A minibinder against the GrpE protein of Euryarchaeota

The starting design is a 69-residue minibinder with three helices, and it lies against a helical surface of GrpE, a co-chaperone of DnaK. All structures and effects on binding described here are a model's predictions, plausible perhaps, but not measured.

Starting binder: SPSSFYKALKAQALFYLGLLAELTGSDKAEKYFNRSFDVVEELDDDDEDVREMLEEMAEQADKVIEALQ

Target: MTEENEIFENNEDKITELENKIAELEKQLSESESKLKEHYDRLLRSEADFQNLKKRTEKEKDDTRKFALQEIMTGILNVLDHIERGIKAYKDADKENLDKVEVLKGMELIYKDLRDVLSSHGLCEIECMGKEFDPFYHEALATICSEETDDNTVVEEFQKGYILNDRVIRPSRVKVTKRE

Here is the predicted structure of the unmutated complex.
């Protein structure tokens, strides 16, 4: 074996080794390109999913607040009834008890604040006195015979009715006229 | 007693004003709650009507806390 033949064999071995490295790098590049495309596609879908979740989460929070607000407004109606009865009783009675008078006087301001806040969020009183009875807005608890008023007319309000955002949440409880 | 009932009612009204303020983002909520709690301190918690009122207030508060989370 001459040194020229040994050098030639070494060069051919180096060429083969380089060809193997090129094939491996081409494989790694192809795999990397495929993974990059997969990651890019996943990022696009993940971003869309995140935006949809964010929108749904914000809507769910708004809906929950709206329902909680409506539920509290409905629960307050009994408090409004009791305050109103107390204020009327205080105005009609002799003011002998100064402690009771001061409590009820402070209640007028709170009652106004409650009504103003509730009204600002869509709560409205049902106007019923002197109107024709309407079972959509009113519940008749009593009747009275009267020749001086038309039949089926509201003549007394026992309990205020309320509408919240065009929905009757409590009908007015009333006394109505009947001719017979 | 009539005075105790109206004080309880005052406490409940102030508390509900506080809850409405929380739900609507008003800065008045703490003022209403503090005024309500001051009245509650004057009440006789052995009175069944007072106890029922406090339980209802707590239930409504829990609903508001859940809605704000």
């Amino acid at each position: 074996m001459t040194e020229e033949n040994e050098i030639f064999e070494n060069n051919e071995d180096k060429i083969t080794e380089l060809e193997n490295k090129i094939a491996e790098l081409e494989k790694q590049l192809s795999e990397s390109e495929s993974k990059l495309k997969e990651h890019y596609d996943r990022l696009l879908r993940s971003e869309a999913d995140f935006q949809n979740l964010k929108k749904r989460t914000e809507k769910e929070k708004d809906d929950t607040r709206k329902f909680a607000l409506q539920e509290i407004m409905t629960g307050i109606l009994n408090v409004l009834d009791h305050i109103e009865r107390g204020i009327k009783a205080y105005k009609d009675a002799d003011k002998e008890n100064l402690d009771k008078v001061e409590v009820l006087k402070g209640m007028e301001l709170i009652y106004k604040d409650l009504r103003d806040v509730l009204s600002s969020h869509g709560l409205c009183e049902i106007e019923c006195m002197g109107k024709e009875f309407d079972p959509f807005y009113h519940e008749a608890l009593a009747t009275i015979c009267s020749e001086e008023t038309d039949d089926n007319t509201v003549v007394e309000e026992f309990q205020k009715g309320y509408i919240l955002n065009d929905r009757v949440i409590r009908p007015s409880r009333v006394k109505v006229t009947k001719r017979e | 007693s009539p005075s105790s009932f109206y004080k309880a009612l005052k406490a409940q009204a102030l508390f509900y004003l506080g809850l409405l303020a929380e739900l609507t983002g008003s800065d008045k909520a703490e003022k209403y709650f503090n005024r309500s709690f001051d009245v509650v301190e004057e009440l006789d918690d052995d009175d069944e009507d007072v106890r029922e009122m406090l339980e209802e207030m707590a239930e409504q508060a829990d609903k508001v806390i859940e809605a704000l989370q």

Helix 1 makes most of the interface. Near its start, binder Y6 meets target G86, K100 and L104, and binder L9 lies against target V79, H82, I83 and M107. Further along, binder Y16 rests on target I76 and V79, binder L17 on target D113 and L114, and binder L20 among target I72, I76, V117 and L118. Helix 3 adds a salt bridge from binder K63 to target E71, and its L68 touches target R65. Each candidate is made from and compared with the parent, the best design so far.

1. The first candidate swaps Y to S at position 32 and K to E at position 63. Predicted binding is much weaker. In the parent, Y32 of helix 2 only grazes target D113, while K63 pairs with target E71. Reversing that charge would put two carboxylates together, a plausible cause. However, the model cannot place the candidate reliably, and the loss of the tyrosine may also matter.

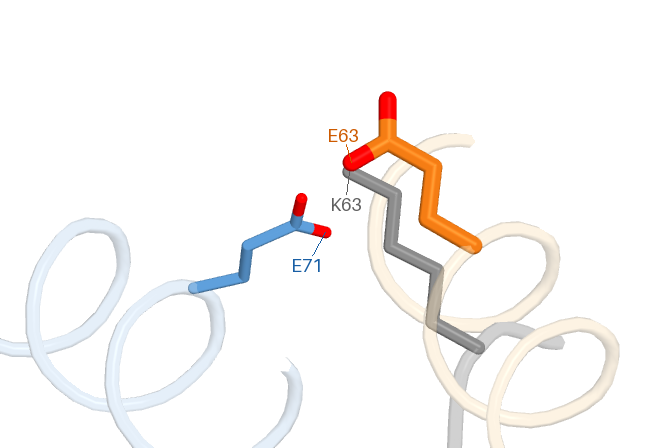
The K to E swap at position 63 beside target E71, with the old side chain gray, the new one orange and target residues blue, as in all close-ups. Dashes in these pictures mark polar contacts in a single prediction; some don't hold up in repeat predictions, and the text doesn't count them.

2. Three swaps come together: L to T at position 14, L to E at 20 and D to Y at 45. The candidate comes out ahead in the prediction and becomes the parent. In a shifted pose, E20 gives up much of the leucine's hydrophobic contact but stays against target V117 and forms a hydrogen bond with target H121. Glutamate may suit this border, with its methylenes beside the valine and its tip at the histidine. T14 retains only a faint contact with target I110, and loop position 45 has no steady partner before or after. Binder A13 also gains target L114, and no single swap can be credited.

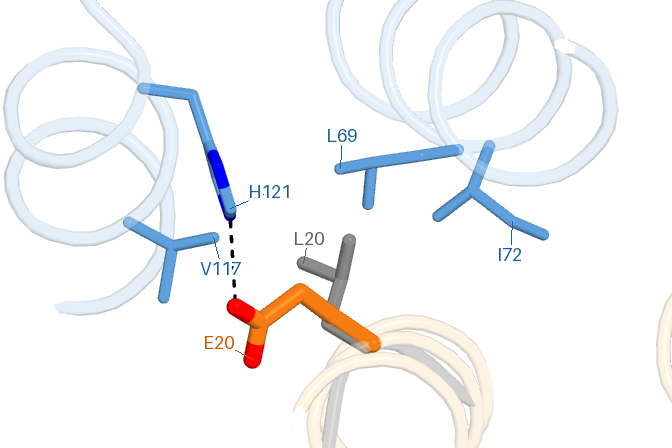
The L to E swap at position 20 with target L69, I72, V117 and H121, the old binder overlaid on the new pose.

3. With P to E at position 2, L to F at 19 and E to I at 22, the design is far less likely to bind, by the model. No dependable pose emerges. In the parent, P2 touches target Y90, L19 touches target I72, and E22 has no steady partner. Losing the proline's nonpolar ring or crowding the isoleucine with a phenyl group could each be costly, but the effects cannot be separated.

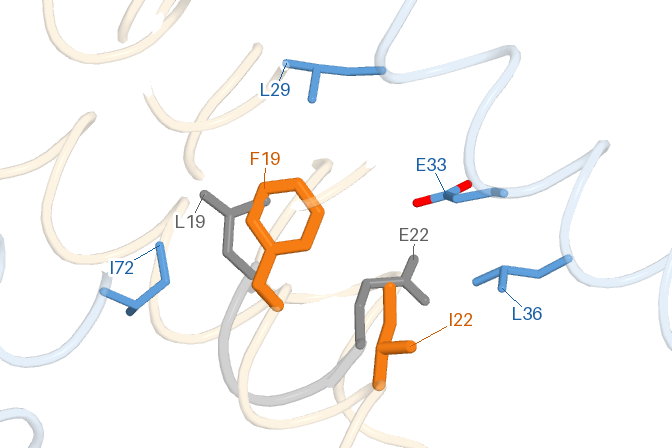
The swaps L to F at position 19 and E to I at 22 with target L29, E33, L36 and I72, the candidate overlaid on the parent's pose.

4. The swaps are L to I at position 9, E to I at 20 and R to E at 51. Predicted binding is about the same, and the parent is kept. The pose shifts, and I9 holds on to target I83 but loses target H82. I20 meets target L69 in place of V117 and H121, while E51 just brushes target K35 and H39. The hydrogen bond at position 20 thus seems dispensable in this combination, perhaps because new nonpolar contacts, including binder Y16 and L23 with target I72, offset its loss.

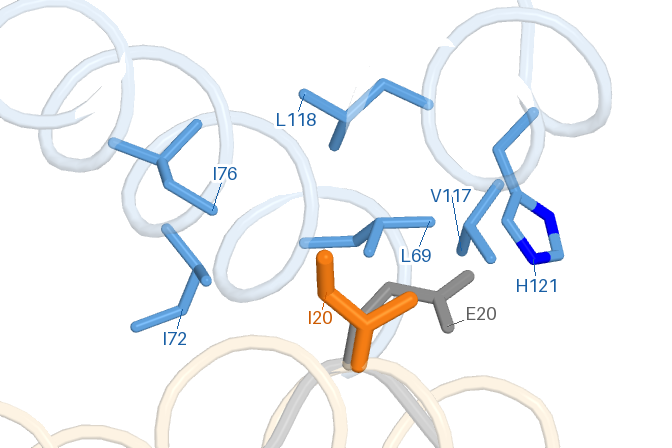
The E to I swap at position 20 with target L69, I72, I76, V117, L118 and H121, the old binder overlaid on the new pose.

5. This candidate carries L to A at position 17, M to L at 57 and D to V at 62. The calculation strongly disfavors it, and its placement is uncertain. The parent's L17 spans target D113, L114 and V117, which a lone methyl group could hardly cover. The two helix 3 positions have little or no contact with the target, so position 17 is the likeliest cause, though it is not tested alone.

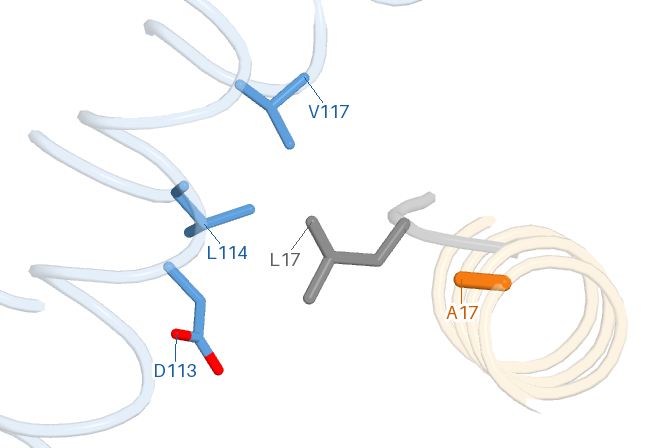
The L to A swap at position 17 with target D113, L114 and V117, the candidate overlaid on the parent's pose.

6. Swapping A to L at position 13, E to Q at 22 and L to M at 68 leaves the design far behind in the prediction. The model settles on no trustworthy arrangement. Of these positions, only A13 has a steady partner in the parent, target L114. An alanine that already reaches the target probably has little spare room, so leucine may push helix 1 away, although the other swaps could contribute.

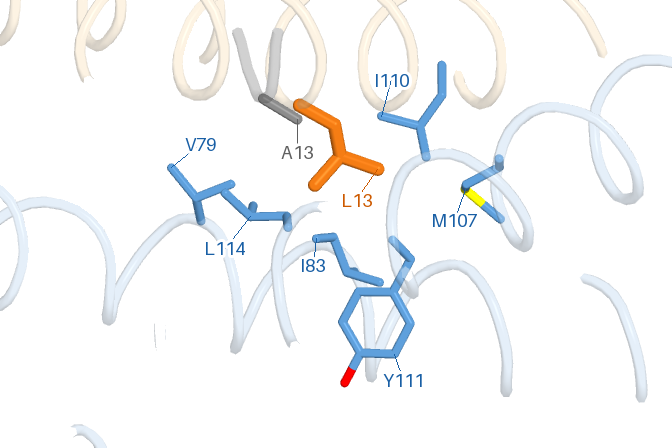
The A to L swap at position 13 among target V79, I83, M107, I110, Y111 and L114.

7. A single swap, F to L at position 37, makes predicted binding stronger, and the candidate becomes the parent. The phenylalanine on helix 2 has no steady target contact, whereas the leucine meets target L43 and L44 in a shifted pose. Binder F33 and E41 also reach target E47 and Y40, respectively, and binder K10 gains target I110. The smaller, more flexible side chain may let helix 2 settle against this earlier stretch of the target chain.

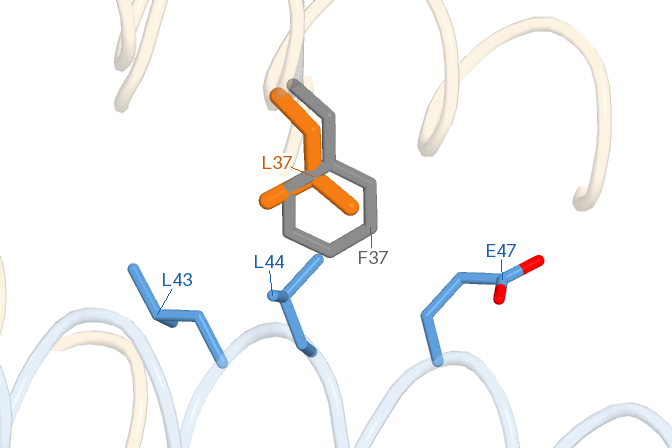
The F to L swap at position 37 with target L43, L44 and E47, the old binder overlaid on the new pose.

8. The next candidate swaps L to Y at position 68. It is much less likely to bind, by the model. Near the end of helix 3, the parent's leucine touches target F50 and R65, while the tyrosine reaches target F50, L53, K54, T64 and A68. Elsewhere, binder F33 loses target F50, binder E41 loses target Y40, and binder E22 comes close to the like charge of target E47. The wider contact of the ring appears to come at the expense of the fit elsewhere.

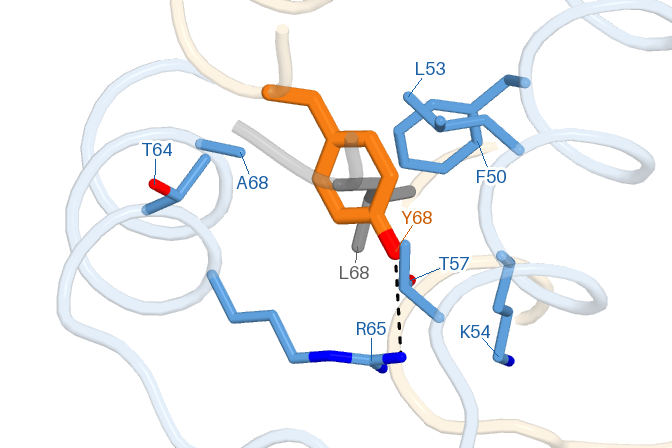
The L to Y swap at position 68 with target F50, L53, K54, T57, T64, R65 and A68.

9. Here the swaps are L to Y at position 17, R to Q at 51 and E to I at 59. Predicted binding is far weaker, with no reliable pose to inspect. R51 and E59 make only glancing contacts in the parent, whereas L17 is seated on target D113, L114 and V117. Together with candidate 5, this suggests that the site prefers a medium aliphatic side chain to a tiny or aromatic one, although both candidates carry other swaps.

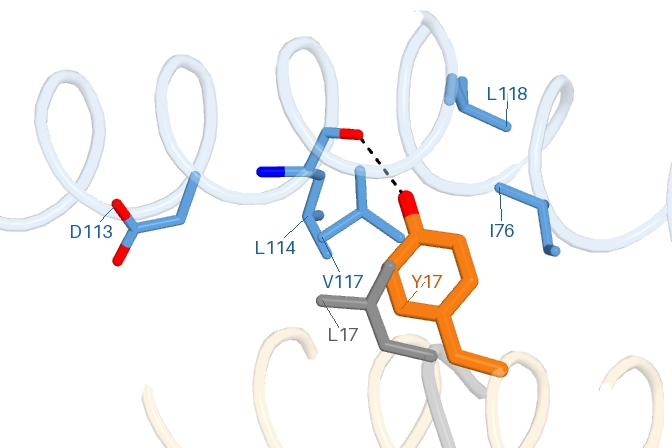
The L to Y swap at position 17 with target I76, D113, L114, V117 and L118.

10. Helix 3 receives E to R at position 55, E to D at 59 and A to R at 67. The result is heavily disfavored by the calculation. R67 lies against target F67 and forms a salt bridge with target E71, where alanine only skims target T64 and A68. However, position 55 loses target H39, position 59 loses its faint touch on target R42, and binder L19 and F33 both leave target F50. The new ion pair apparently cannot make up for these losses.

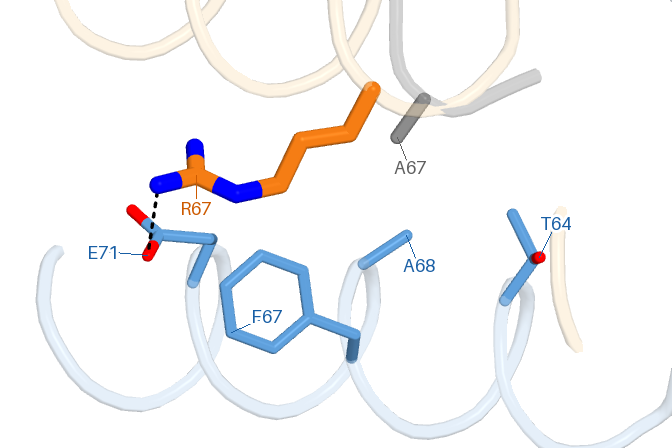
The A to R swap at position 67 with target T64, F67, A68 and E71.

11. The candidate combines E to Y at position 20 with F to L at position 33, and it comes out far behind in the prediction. Its position on the target is unresolved. In the parent, E20 contacts target V117 and hydrogen-bonds to target H121, and F33 lies against target E47 and F50. Tyrosine may be too bulky for a site that accommodates leucine, glutamate and isoleucine, but removing the ring at position 33 could equally be responsible.

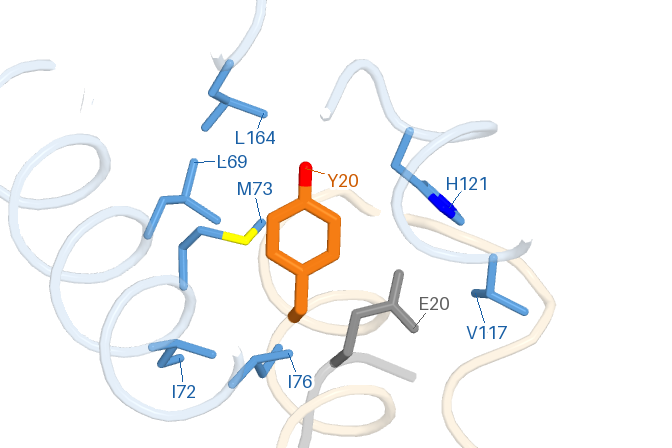
The E to Y swap at position 20 with target L69, I72, M73, I76, V117, H121 and L164.

12. With only L to T at position 68, predicted binding is much weaker. Threonine loses the leucine's contacts with target F50 and R65 and scarcely reaches target T64 and A68. As in candidate 8, binder F33 leaves target F50 and binder E41 leaves target Y40. Since both a larger and a smaller residue have this effect, the parent's arrangement seems sensitive to side-chain shape here.

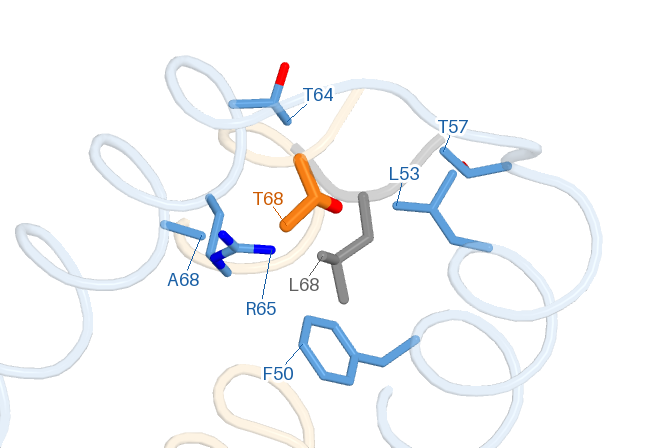
The L to T swap at position 68 with target F50, L53, T57, T64, R65 and A68.

13. Two tryptophans enter, E to W at position 41 and L to W at position 68. The model finds the design far less likely to bind. Neither ring has a steady partner, so the hydrogen bond from binder E41 to target Y40 and the contacts of binder L68 with target F50 and R65 go unreplaced. Binder F33 again loses target F50. The added bulk appears to offer the target nothing, though each swap's share is unknown.

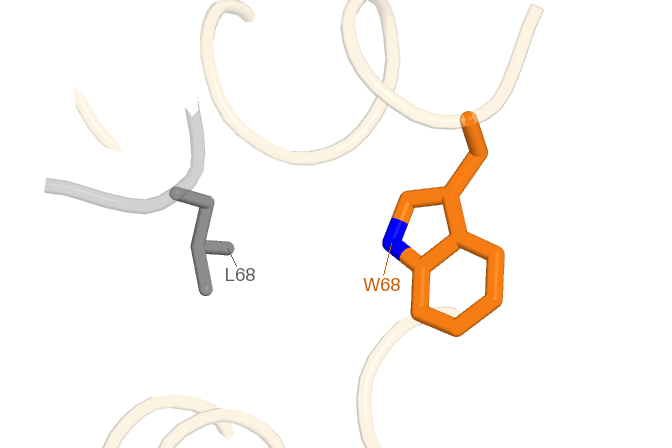
The L to W swap at position 68, the old binder overlaid on the new pose, with no target residue near enough to draw.

14. The swaps L to M at position 54 and A to G at position 58 are favored by the calculation, and this candidate becomes the parent. L54 touches target H39 and A58 touches target R42, but neither replacement has a steady contact. The pose shifts, and binder F33 leaves target E47 and F50. In exchange, binder F5 meets target H82, binder L23 meets target I72, and binder Q60 hydrogen-bonds to target E71. The pair may act indirectly, by letting the binder sit better on the main site.

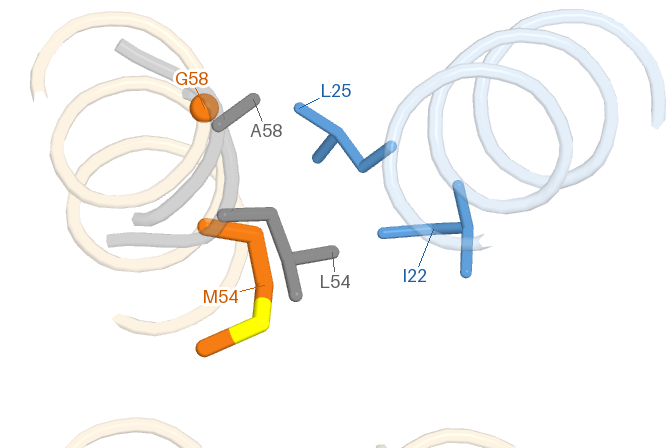
The swaps L to M at position 54 and A to G at 58 with target I22 and L25, the old binder overlaid on the new pose.

15. Swapping Y to S at position 6 puts the candidate far behind in the prediction. The tyrosine covers target V103, G106 and I110, while serine only brushes target V103 and M107. As the pose shifts, binder P2, F5 and L9 lose target K100, H82 and M107, respectively. This isolated swap suggests that the ring anchors the start of helix 1, filling space left open by the target's glycine.

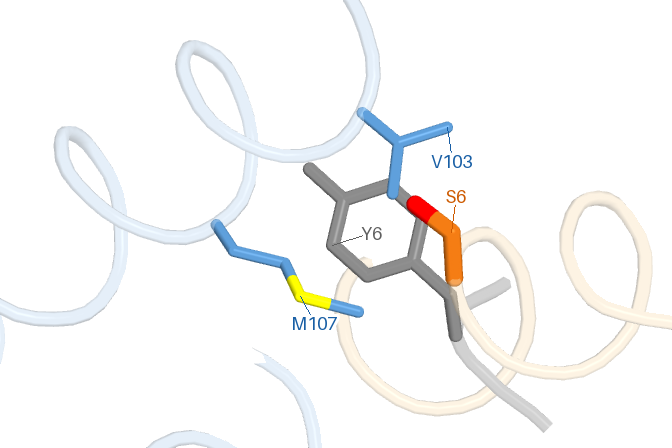
The Y to S swap at position 6 with target V103 and M107, the old binder overlaid on the new pose.

16. The swap is L to K at position 68, and predicted binding is far weaker. The lysine leaves target A68, the leucine's partner in this parent, and forms a salt bridge with target E47 in a changed pose. Binder P2 loses target K100, binder F5 loses target H82, and binder Q60 loses its hydrogen bond to the backbone of target E71. The charge may draw the binder into a poorer arrangement.

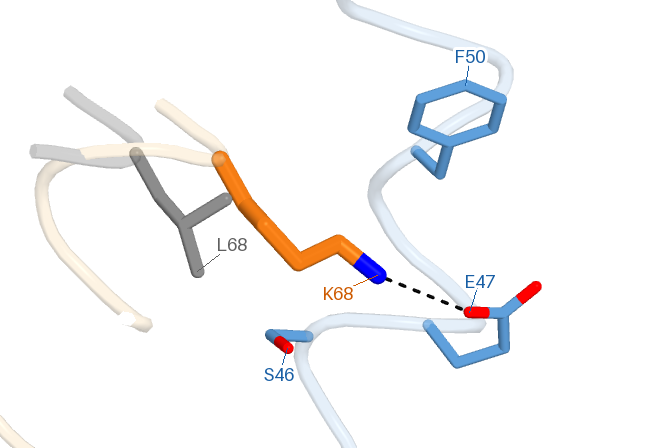
The L to K swap at position 68 with target S46, E47 and F50, the old binder overlaid on the new pose.

17. With L to H at position 68, the design comes out roughly level in the prediction, and the parent stays. The pose moves, but histidine keeps the contact with target A68. Leucine is therefore not the only option, and a medium-sized, mostly uncharged side chain may be enough.

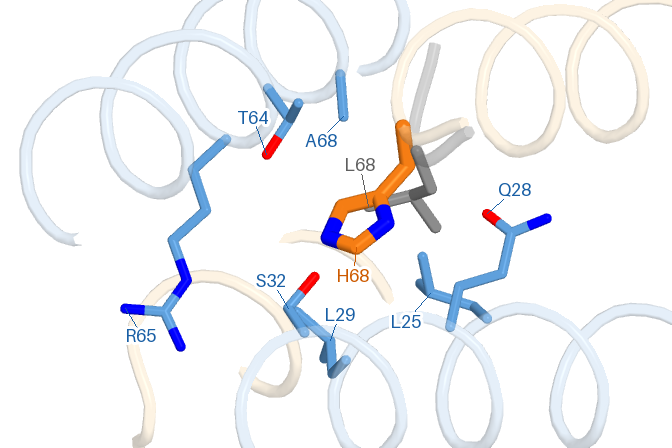
The L to H swap at position 68 with target L25, Q28, L29, S32, T64, R65 and A68, the old binder overlaid on the new pose.

18. This candidate swaps Q to R at position 12, L to V at 19 and L to T at 68. It is strongly disfavored by the calculation, and no reliable pose is found. In the parent, these positions touch target V79, I72 and A68, respectively. Arginine would bring charge to a nonpolar contact, and the two β-branched residues are shorter than leucine and less suited to helices. Threonine is already costly alone in candidate 12, on an earlier parent, so the roles of the other swaps remain open.

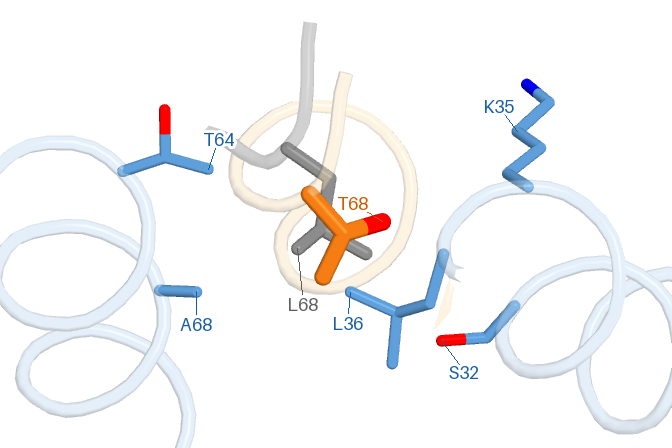
The L to T swap at position 68 with target S32, K35, L36, T64 and A68, the candidate overlaid on the parent's pose.

The best design is candidate 14, whose interface is modelled with confidence and whose predicted binding is much stronger than that of the start. It carries T14, E20, L37, Y45, M54 and G58.

Final binder: SPSSFYKALKAQATFYLGLEAELTGSDKAEKYFNRSLDVVEELDYDDEDVREMMEEMGEQADKVIEALQ

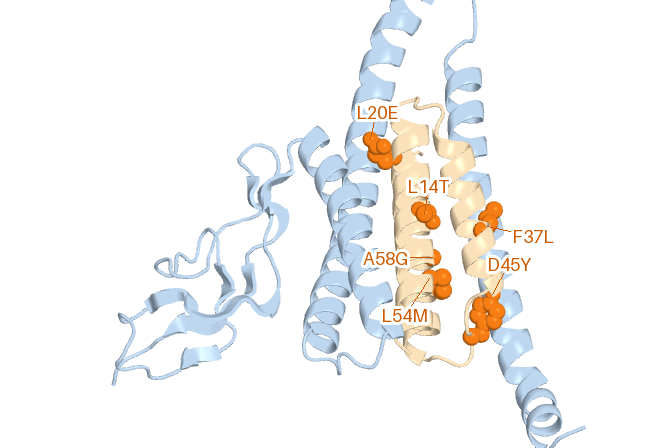
The whole final complex, with the target pale blue, the binder pale orange and the side chains that differ from the start as orange spheres.

Against this target, the predictions favor a helix with a largely nonpolar face running from target Y90 and V103 to target L69 and I72. Binder P2, F5, Y6 and L9 hold one end, and the large ring at position 6 has the most direct support. In the middle, Y16 covers target G75, I76 and V79, while grouped swaps suggest keeping position 13 small and position 17 leucine-like beside target L114. Binder L19 and L23 cover target I72. Position 20 suits glutamate, which reaches target H121, though isoleucine is tolerated in one combination.

Helix 3 supplies a polar edge, with binder E56 hydrogen-bonded to target H82 and binder Q60 and K63 beside target E71. At position 68 the predictions favor leucine or histidine over tyrosine, threonine or lysine. Leucine at 37 and the pairing of methionine at 54 with glycine at 58 are also favored, although none has a steady target contact in the final pose. The calculations suggest avoiding a small residue at position 6 and, less certainly, a negative charge at 63 or extra bulk at 13, 17, 19 and 20. They also disfavor designs that gain a salt bridge or a wider local contact while losing their fit elsewhere.